# Shaping an antibody against the HicA toxin

The surface this antibody Fv covers spans strands, a helix and neighbouring loops of HicA, the toxin of a toxin-antitoxin pair from Dyadobacter. All structures and binding effects here are computed, and none has been measured.

Target: MKARKSKDIQKALQKQGFESFTEKDHHQLHYLVVDGKKQAIFTYVGKAPLSPELMDTLSGQLQLSEEKMAESFFSGRLNPEKYVGMLREKEIIG

Starting design: VH: EVQLLESGGGLVQPGGSLRLSCAASGFTFSKYNMMWVRQAPGKGLEWVSSIIQPGSVTFYADTVKGRFTISRDNSKNTLYLQMNSLRAEDTAVYYCARLMPGRQGALEYWGQGTLVTVSS VL: QSALTQPASVSGSPGQSITISCTGTSSDIGDDNFVSWYQQHPGKAPKLMIYDDSRRPSGVSNRFSGSKSGNTASLTISGLQAEDEADYYCSSNPIGIYLVFGTGTKVTVL

Computed backbone of the complex, before any changes:
Amino acid sequence: MKARKSKDIQKALQKQGFESFTEKDHHQLHYLVVDGKKQAIFTYVGKAPLSPELMDTLSGQLQLSEEKMAESFFSGRLNPEKYVGMLREKEIIG
Amino acid sequence: EVQLLESGGGLVQPGGSLRLSCAASGFTFSKYNMMWVRQAPGKGLEWVSSIIQPGSVTFYADTVKGRFTISRDNSKNTLYLQMNSLRAEDTAVYYCARLMPGRQGALEYWGQGTLVTVSS
Amino acid sequence: QSALTQPASVSGSPGQSITISCTGTSSDIGDDNFVSWYQQHPGKAPKLMIYDDSRRPSGVSNRFSGSKSGNTASLTISGLQAEDEADYYCSSNPIGIYLVFGTGTKVTVL
């Protein structure tokens, strides 16, 4: 995986349908929302840039096991319907 | 095969300290969110702390915040819980658990637990 | 710390179906929360039986089913067997990554 800045990661998450939530300790969580409904997929993204190794870890948390799909996700090239479709096909979401 | 093995429990006086360890094997440890959950004798389960990847971001129950520190060493495949200023109400079996990827509350694998007894 | 409310005990005969309730406030159990269920035999660690309200992990019998309606989640065990005798806990994540467990239910097979 390519190293990425937090801003670019957060922009990619927003494009794919993730919404942010600030919890009690001011940590920012990102939840996938599909058709106005919160899904069980979440992640945390801090302000620091992520190394290639940490990007691999983040990709795993987002259920992006294929590197090509993960790179398309974070570059903003992945169609959001393909990401959601993959999650439904794998029965990760309903 | 996923395995989690807790150690470091024992008898300690109030105000004392203990460090728990959880040795992990059979999976890529660094990619998984981990939790500590405790169970007082004859009582139910209580969430204690979480460590969330990437970046090893930590979260604590209000009952332990400021006294307990969760940490991990990914090079050693080991999760830790540093417990300071121990109290009688901290007496419990402590479990480490692995979260299902991308889930907040689905604890897919559990260790067998280690007993901490805080008594005068 | 709040806990989700469960009955203290439930009993049934072999072959029967039983249901365990798990009730919280609207902030604990609702449309934005996900409920899991755990089975715990004496002296053993808990085992995940249900996640995301109604999904079963691989290797969990289809005799176990979960549902959620309003502020109540339910675990149903059909075809009750002697090995189902255990303690059962629900959990939810009402905010962020915080986790709250239910009070626990002892299931007895008569």

Numbering runs sequentially along each chain. Each round modifies the working design, the best so far.

## Round 1: heavy-chain V57P/P101L

Q: What happens when CDR-H2 gains a proline and CDR-H3 loses one?

A: The variant is predicted to bind better and becomes the working design. Heavy-chain Leu101 keeps the backbone hydrogen bond to target Gln63 and adds packing on Gly60 and Gln61, plausibly because leucine reaches farther. Heavy-chain Pro57 retains target Tyr44 but releases His27.

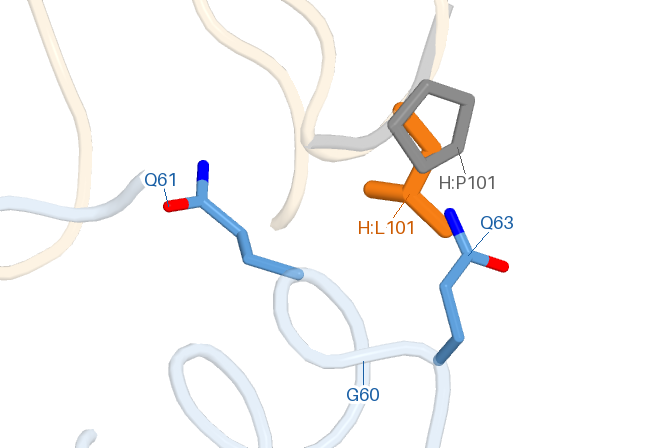
Heavy-chain P101L beside target Gly60, Gln61 and Gln63, with the old side chain gray, the new orange and the target blue. Here and below, any dashes link polar atoms that lie close in one sampled model; only those that persist from model to model count as bonds in the text.

## Round 2: heavy-chain G55L/M100R, light-chain I97G

Q: How does redistributing bulk among these loops fare?

A: It is predicted to bind better, and all three substitutions stay. Heavy-chain Leu55 finds a hydrophobic partner in target Val45, where glycine only grazed Leu54. Light-chain position 97 gives up target Phe42, which heavy-chain Ile52 now contacts. Heavy-chain position 100 has no stable contact before or after. Individual contributions cannot be separated.

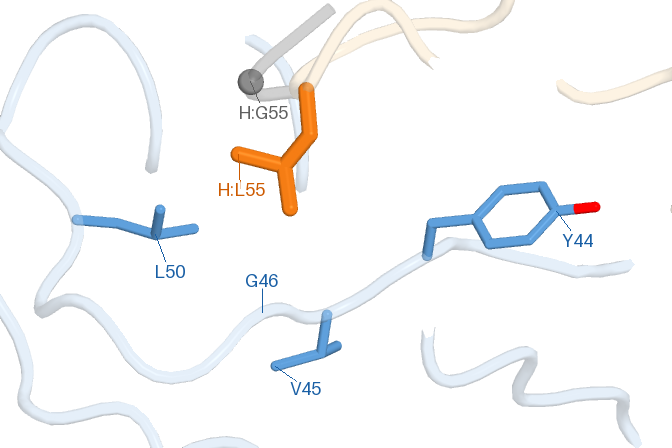
Heavy-chain G55L near target Tyr44, Val45, Gly46 and Leu50.

## Round 3: heavy-chain P54D/F59W, light-chain I95V

Q: What follows from adding a charge and resizing two hydrophobic residues?

A: The variant is predicted to bind far worse and is discarded. Heavy-chain Asp54 loses proline's packing on target Thr57 and Leu58, a patch probably unsuited to charge. Heavy-chain Trp59 leaves target Tyr44 for Glu23. Light-chain Val95 also moves to that glutamate, abandoning target Leu29, Tyr31, Lys38 and Phe42.

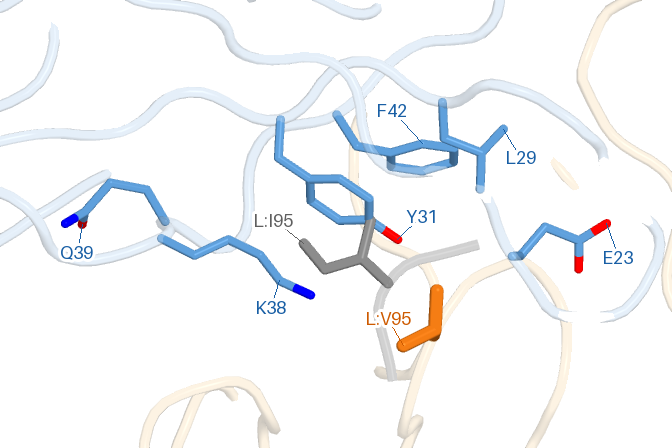
Light-chain I95V with target Glu23, Leu29, Tyr31, Lys38 and Phe42.

## Round 4: heavy-chain A106P, light-chain F34Y/G96T

Q: What do a proline and two hydroxyl groups do?

A: This design is predicted to bind better and takes over. Where glycine barely reached the target, light-chain Thr96 hydrogen-bonds to target Glu23 and Tyr31 and packs against Leu29, Tyr31, Phe42 and Tyr44. Its hydroxyl and methyl seem suited to this mixed surface, though it is not tested alone. Light-chain Tyr34 keeps target Ala40 but loses Gln39; heavy-chain position 106 remains without steady contact.

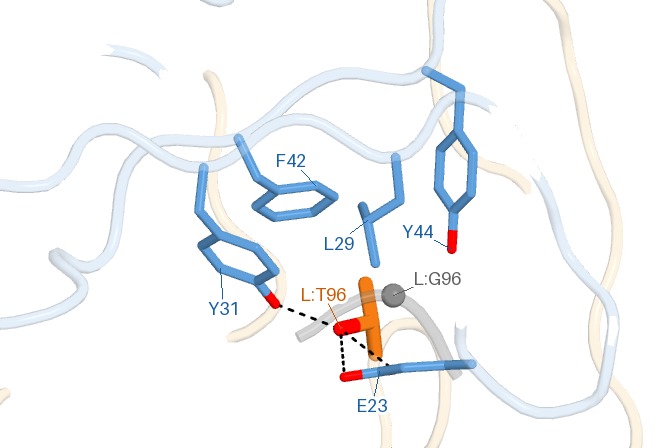
Light-chain G96T among target Glu23, Leu29, Tyr31, Phe42 and Tyr44.

## Round 5: heavy-chain K31T/L101Q

Q: How do neutral polar residues fare facing the target helix?

A: The pair is predicted to bind much worse and is dropped. Heavy-chain Thr31 trades a backbone hydrogen bond with target Gln61 for packing on Thr57 and Gly60. Heavy-chain Gln101 keeps leucine's contacts and adds others, including a hydrogen bond to target Gly60's backbone. The contacts do not readily explain the decline.

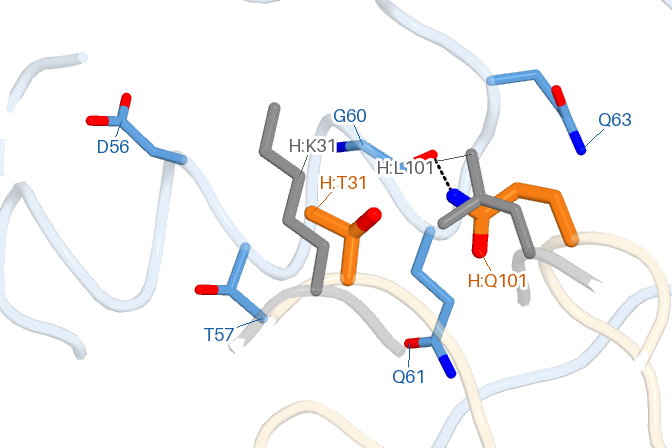
Heavy-chain K31T/L101Q beside target Thr57, Gly60, Gln61 and Gln63.

## Round 6: heavy-chain K31Y/N33S

Q: What if one CDR-H1 residue turns aromatic and another shrinks?

A: The result is predicted to bind far worse, so neither stays. Both positions lose their hydrogen bonds to target Gln61. Heavy-chain Ser33 is probably too short, and heavy-chain Tyr31's packing on target Asp56, Thr57 and Gly60 apparently cannot compensate.

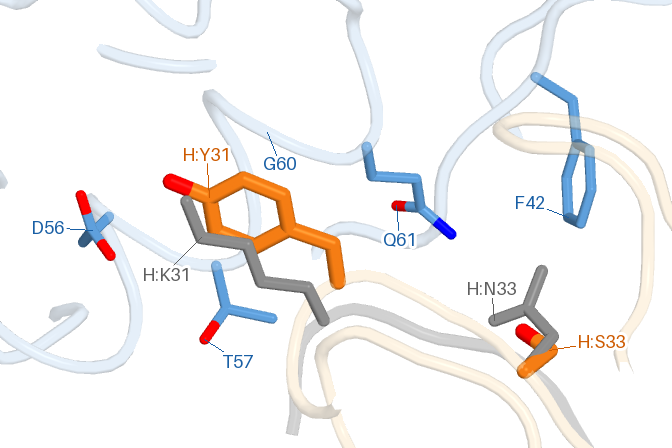
Heavy-chain K31Y/N33S near target Asp56, Thr57, Gly60 and Gln61.

## Round 7: heavy-chain R103Y, light-chain R55Q

Q: What does replacing two arginines do?

A: The variant is predicted to bind much worse and is set aside. No reliable pose emerges. Previously, heavy-chain Arg103 packed on target Ala40 and light-chain Arg55 hydrogen-bonded to target Glu91's backbone; their reach or charge may matter.

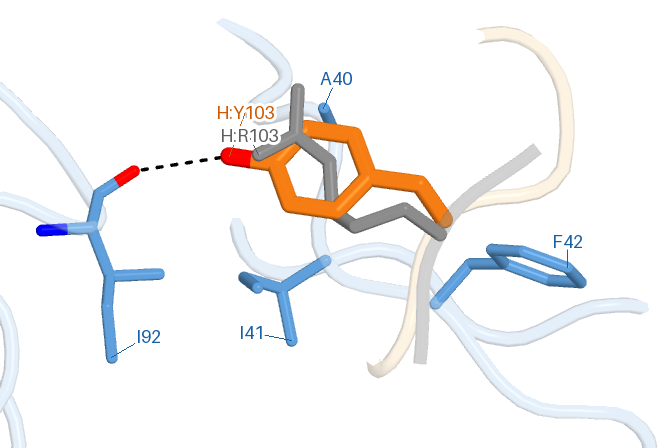
Heavy-chain R103Y near target Ala40, Ile41, Phe42 and Ile92.

## Round 8: heavy-chain I52V, light-chain T96L

Q: How do different aliphatic side chains fare against the target's strands?

A: They are predicted to bind far worse, leaving the working design unchanged. Heavy-chain Val52 keeps target Phe42 but loses Tyr44. Light-chain Leu96 also loses that tyrosine and, lacking a hydroxyl, the side-chain hydrogen bonds to target Glu23 and Tyr31.

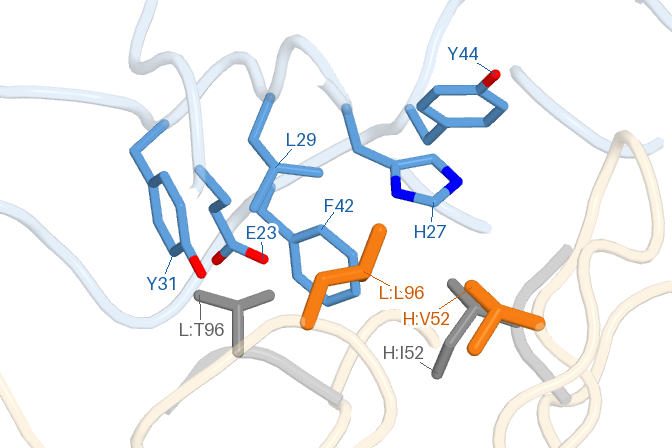
Heavy-chain I52V and light-chain T96L with target Glu23, Tyr31, Phe42 and Tyr44.

## Round 9: heavy-chain P54N, light-chain R55K

Q: What about an amide in CDR-H2 and a different cation in CDR-L2?

A: This pair is predicted to bind much worse and is rejected. Its placement is uncertain. As in round 3, heavy-chain Pro54, which rested on target Thr57 and Leu58, turns polar. Light-chain Lys55 keeps the charge but may not reproduce arginine's bond to target Glu91.

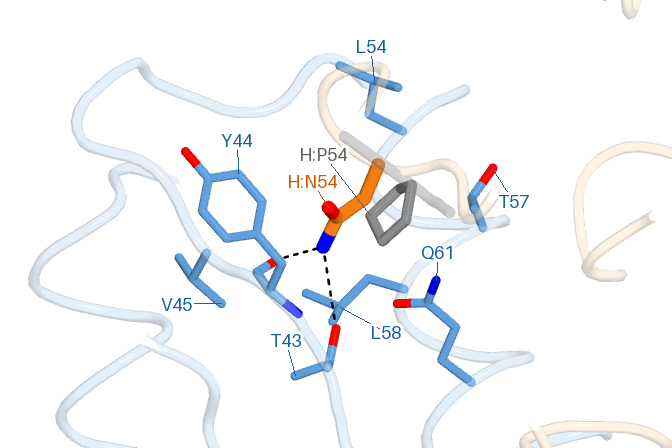
Heavy-chain P54N near target Leu54, Thr57, Leu58 and Gln61.

## Round 10: heavy-chain P57V/F59W/G102S

Q: How does restoring valine combine with two larger residues?

A: The combination is predicted to bind far worse and is not kept. Heavy-chain Val57 still touches target Tyr44, but heavy-chain Trp59 again loses it. Heavy-chain Ser102 hydrogen-bonds to target Gln61 and Gln63, which glycine only brushed, yet may strain the loop.

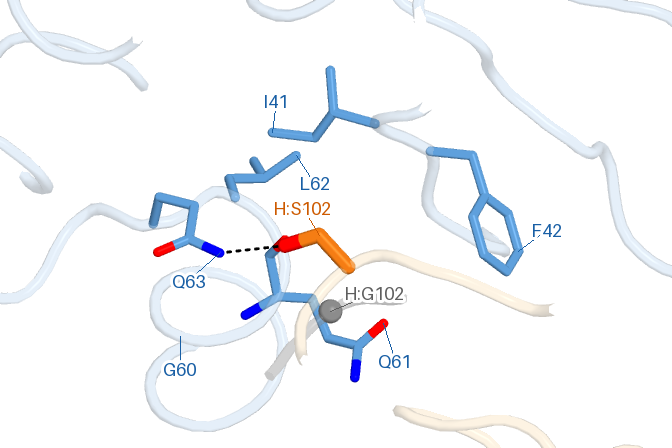
Heavy-chain G102S beside target Ile41, Phe42, Gln61 and Gln63.

## Round 11: heavy-chain Q104N, light-chain D52N/I95G

Q: What comes of shortening two side chains and neutralizing another?

A: The variant is predicted to bind much worse and is discarded. Heavy-chain Asn104 keeps target Phe42 but seems too short for glutamine's hydrogen bond to target Tyr31. Light-chain positions 52 and 95 lose only glancing contacts.

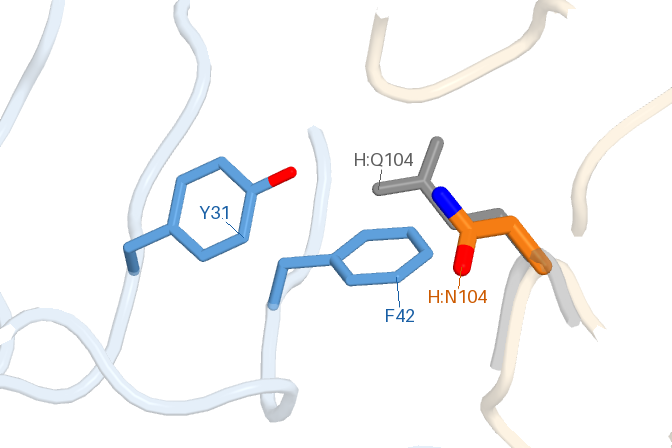
Heavy-chain Q104N with target Tyr31 and Phe42.

## Round 12: heavy-chain N33S/G102P/Q104K

Q: What happens when CDR-H3 gains rigidity and charge while CDR-H1 gains serine?

A: The design is predicted to bind far worse and is dropped. With no trustworthy pose, causes are speculative: heavy-chain Asn33 and Gln104 had hydrogen-bonded to target Gln61 and Tyr31, respectively, and proline may distort the loop.

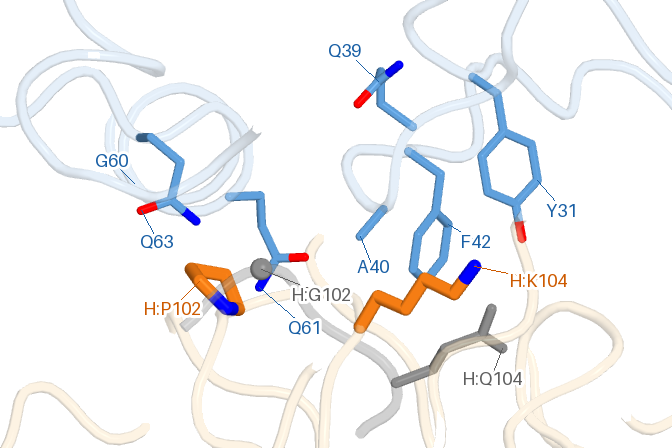
Heavy-chain G102P/Q104K, overlaid on the earlier pose, near target Tyr31, Phe42, Gln61 and Gln63.

## Round 13: heavy-chain S30K/L101W

Q: How do larger residues fare along the target helix?

A: They are predicted to bind much worse, and neither is retained. The complex cannot be modelled confidently. Heavy-chain Ser30 only skimmed target Thr57, while tryptophan may be too bulky where heavy-chain Leu101 lay on target Gly60.

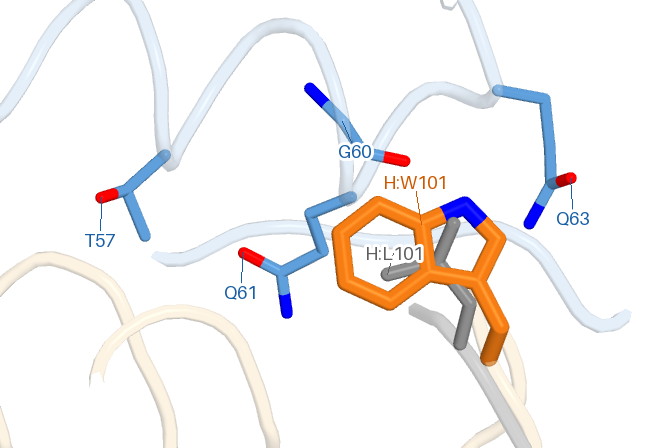
Heavy-chain L101W near target Thr57, Gly60, Gln61 and Gln63.

## Round 14: heavy-chain S30T/Q53H, light-chain Y98T

Q: What do two threonines and a histidine bring?

A: This variant is predicted to bind far worse and is set aside. Heavy-chain Gln53 had packed on target Gln61, and light-chain Tyr98 on target Lys24. Without a dependable pose, the cause stays unclear.

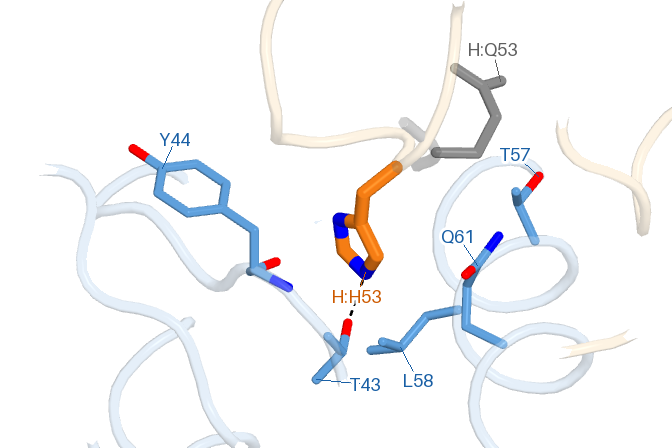
Heavy-chain Q53H near target Tyr44, Thr57, Leu58 and Gln61.

## Round 15: light-chain Y34H/Y98I

Q: What does replacing two tyrosines do?

A: The variant is predicted to bind about as well, and the working design stays. Light-chain His34 preserves packing on target Ala40. Light-chain Ile98 loses target Lys24, suggesting that contact is dispensable.

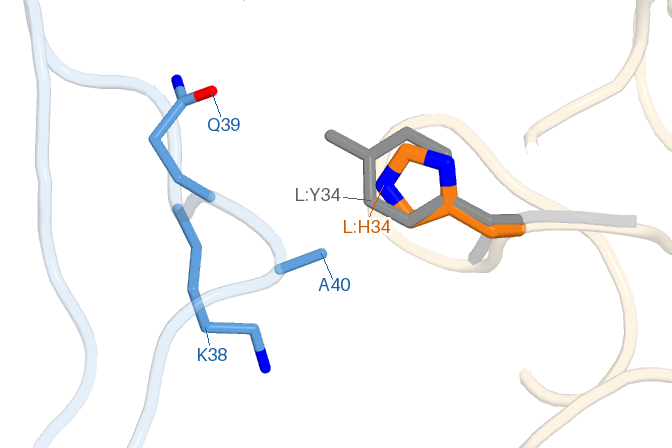
Light-chain Y34H beside target Lys38, Gln39 and Ala40.

## Round 16: heavy-chain L55S, light-chain T96G/G97I

Q: What if two CDR-L3 positions revert while CDR-H2 gains serine?

A: The result is predicted to bind much worse and is rejected. Light-chain Gly96 forfeits the hydrogen bonds to target Glu23 and Tyr31, although light-chain Ile97 picks up target Leu29 and Phe42. Heavy-chain Ser55 leaves target Val45 for Tyr44.

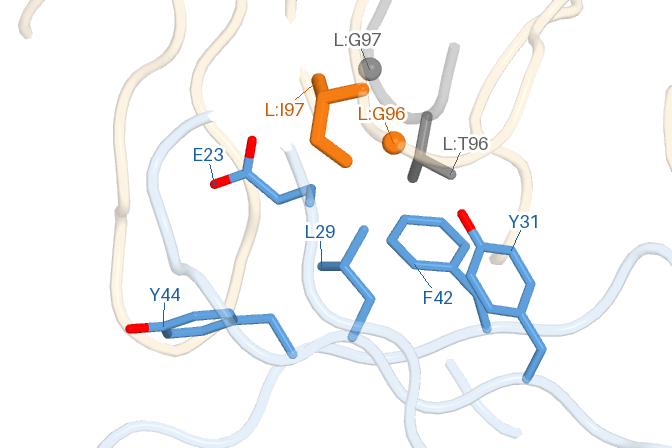
Light-chain T96G/G97I among target Glu23, Leu29, Tyr31, Phe42 and Tyr44.

## Round 17: heavy-chain N33S/L55M/L101Y

Q: How does serine combine with replacements for two leucines?

A: The variant is predicted to bind far worse and is not kept. No convincing pose appears. These positions had engaged target Gln61, Val45 and Gly60, respectively. Every variant with heavy-chain Ser33 fares poorly, though it never appears alone.

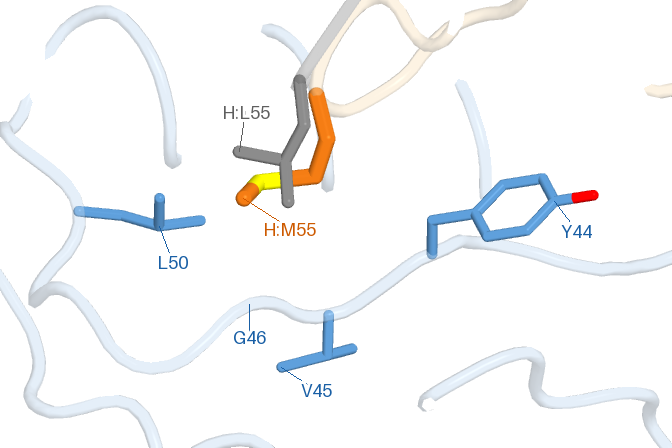
Heavy-chain L55M, overlaid on the earlier pose, near target Tyr44, Val45, Gly46 and Leu50.

## What the target wants

The best design comes from round 4 and carries heavy-chain G55L/V57P/M100R/P101L/A106P and light-chain F34Y/G96T/I97G. It is predicted to bind far better than the start, with a confidently modelled interface.

Final design: VH: EVQLLESGGGLVQPGGSLRLSCAASGFTFSKYNMMWVRQAPGKGLEWVSSIIQPLSPTFYADTVKGRFTISRDNSKNTLYLQMNSLRAEDTAVYYCARLRLGRQGPLEYWGQGTLVTVSS VL: QSALTQPASVSGSPGQSITISCTGTSSDIGDDNYVSWYQQHPGKAPKLMIYDDSRRPSGVSNRFSGSKSGNTASLTISGLQAEDEADYYCSSNPITGYLVFGTGTKVTVL

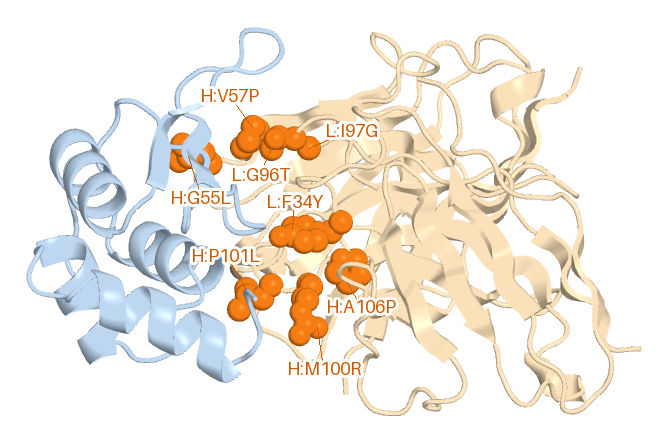
The final complex, with the target pale blue, the binder pale orange and substituted side chains as orange spheres.

The predictions favor hydrophobic cover for target Phe42, Tyr44 and Val45 from heavy-chain Ile52, Leu55, Pro57 and Phe59. Along the target helix, they favor compact nonpolar heavy-chain Pro54 and Leu101, with heavy-chain Lys31 and Asn33 hydrogen-bonding to target Gln61. Small, polar light-chain Thr96 suits target Glu23 and Tyr31, and heavy-chain Gln104 has the length to reach that tyrosine. Heavy-chain Arg103 and light-chain Arg55 appear worth keeping, while light-chain positions 34 and 98 tolerate some change.

Since substitutions come in groups, the cautions are inferences. The predictions disfavor polar residues at heavy-chain 54, large aromatics at heavy-chain 101, tryptophan at heavy-chain 59, replacing heavy-chain Gly102, shortening heavy-chain Asn33 or Gln104, and removing the hydroxyl of light-chain Thr96.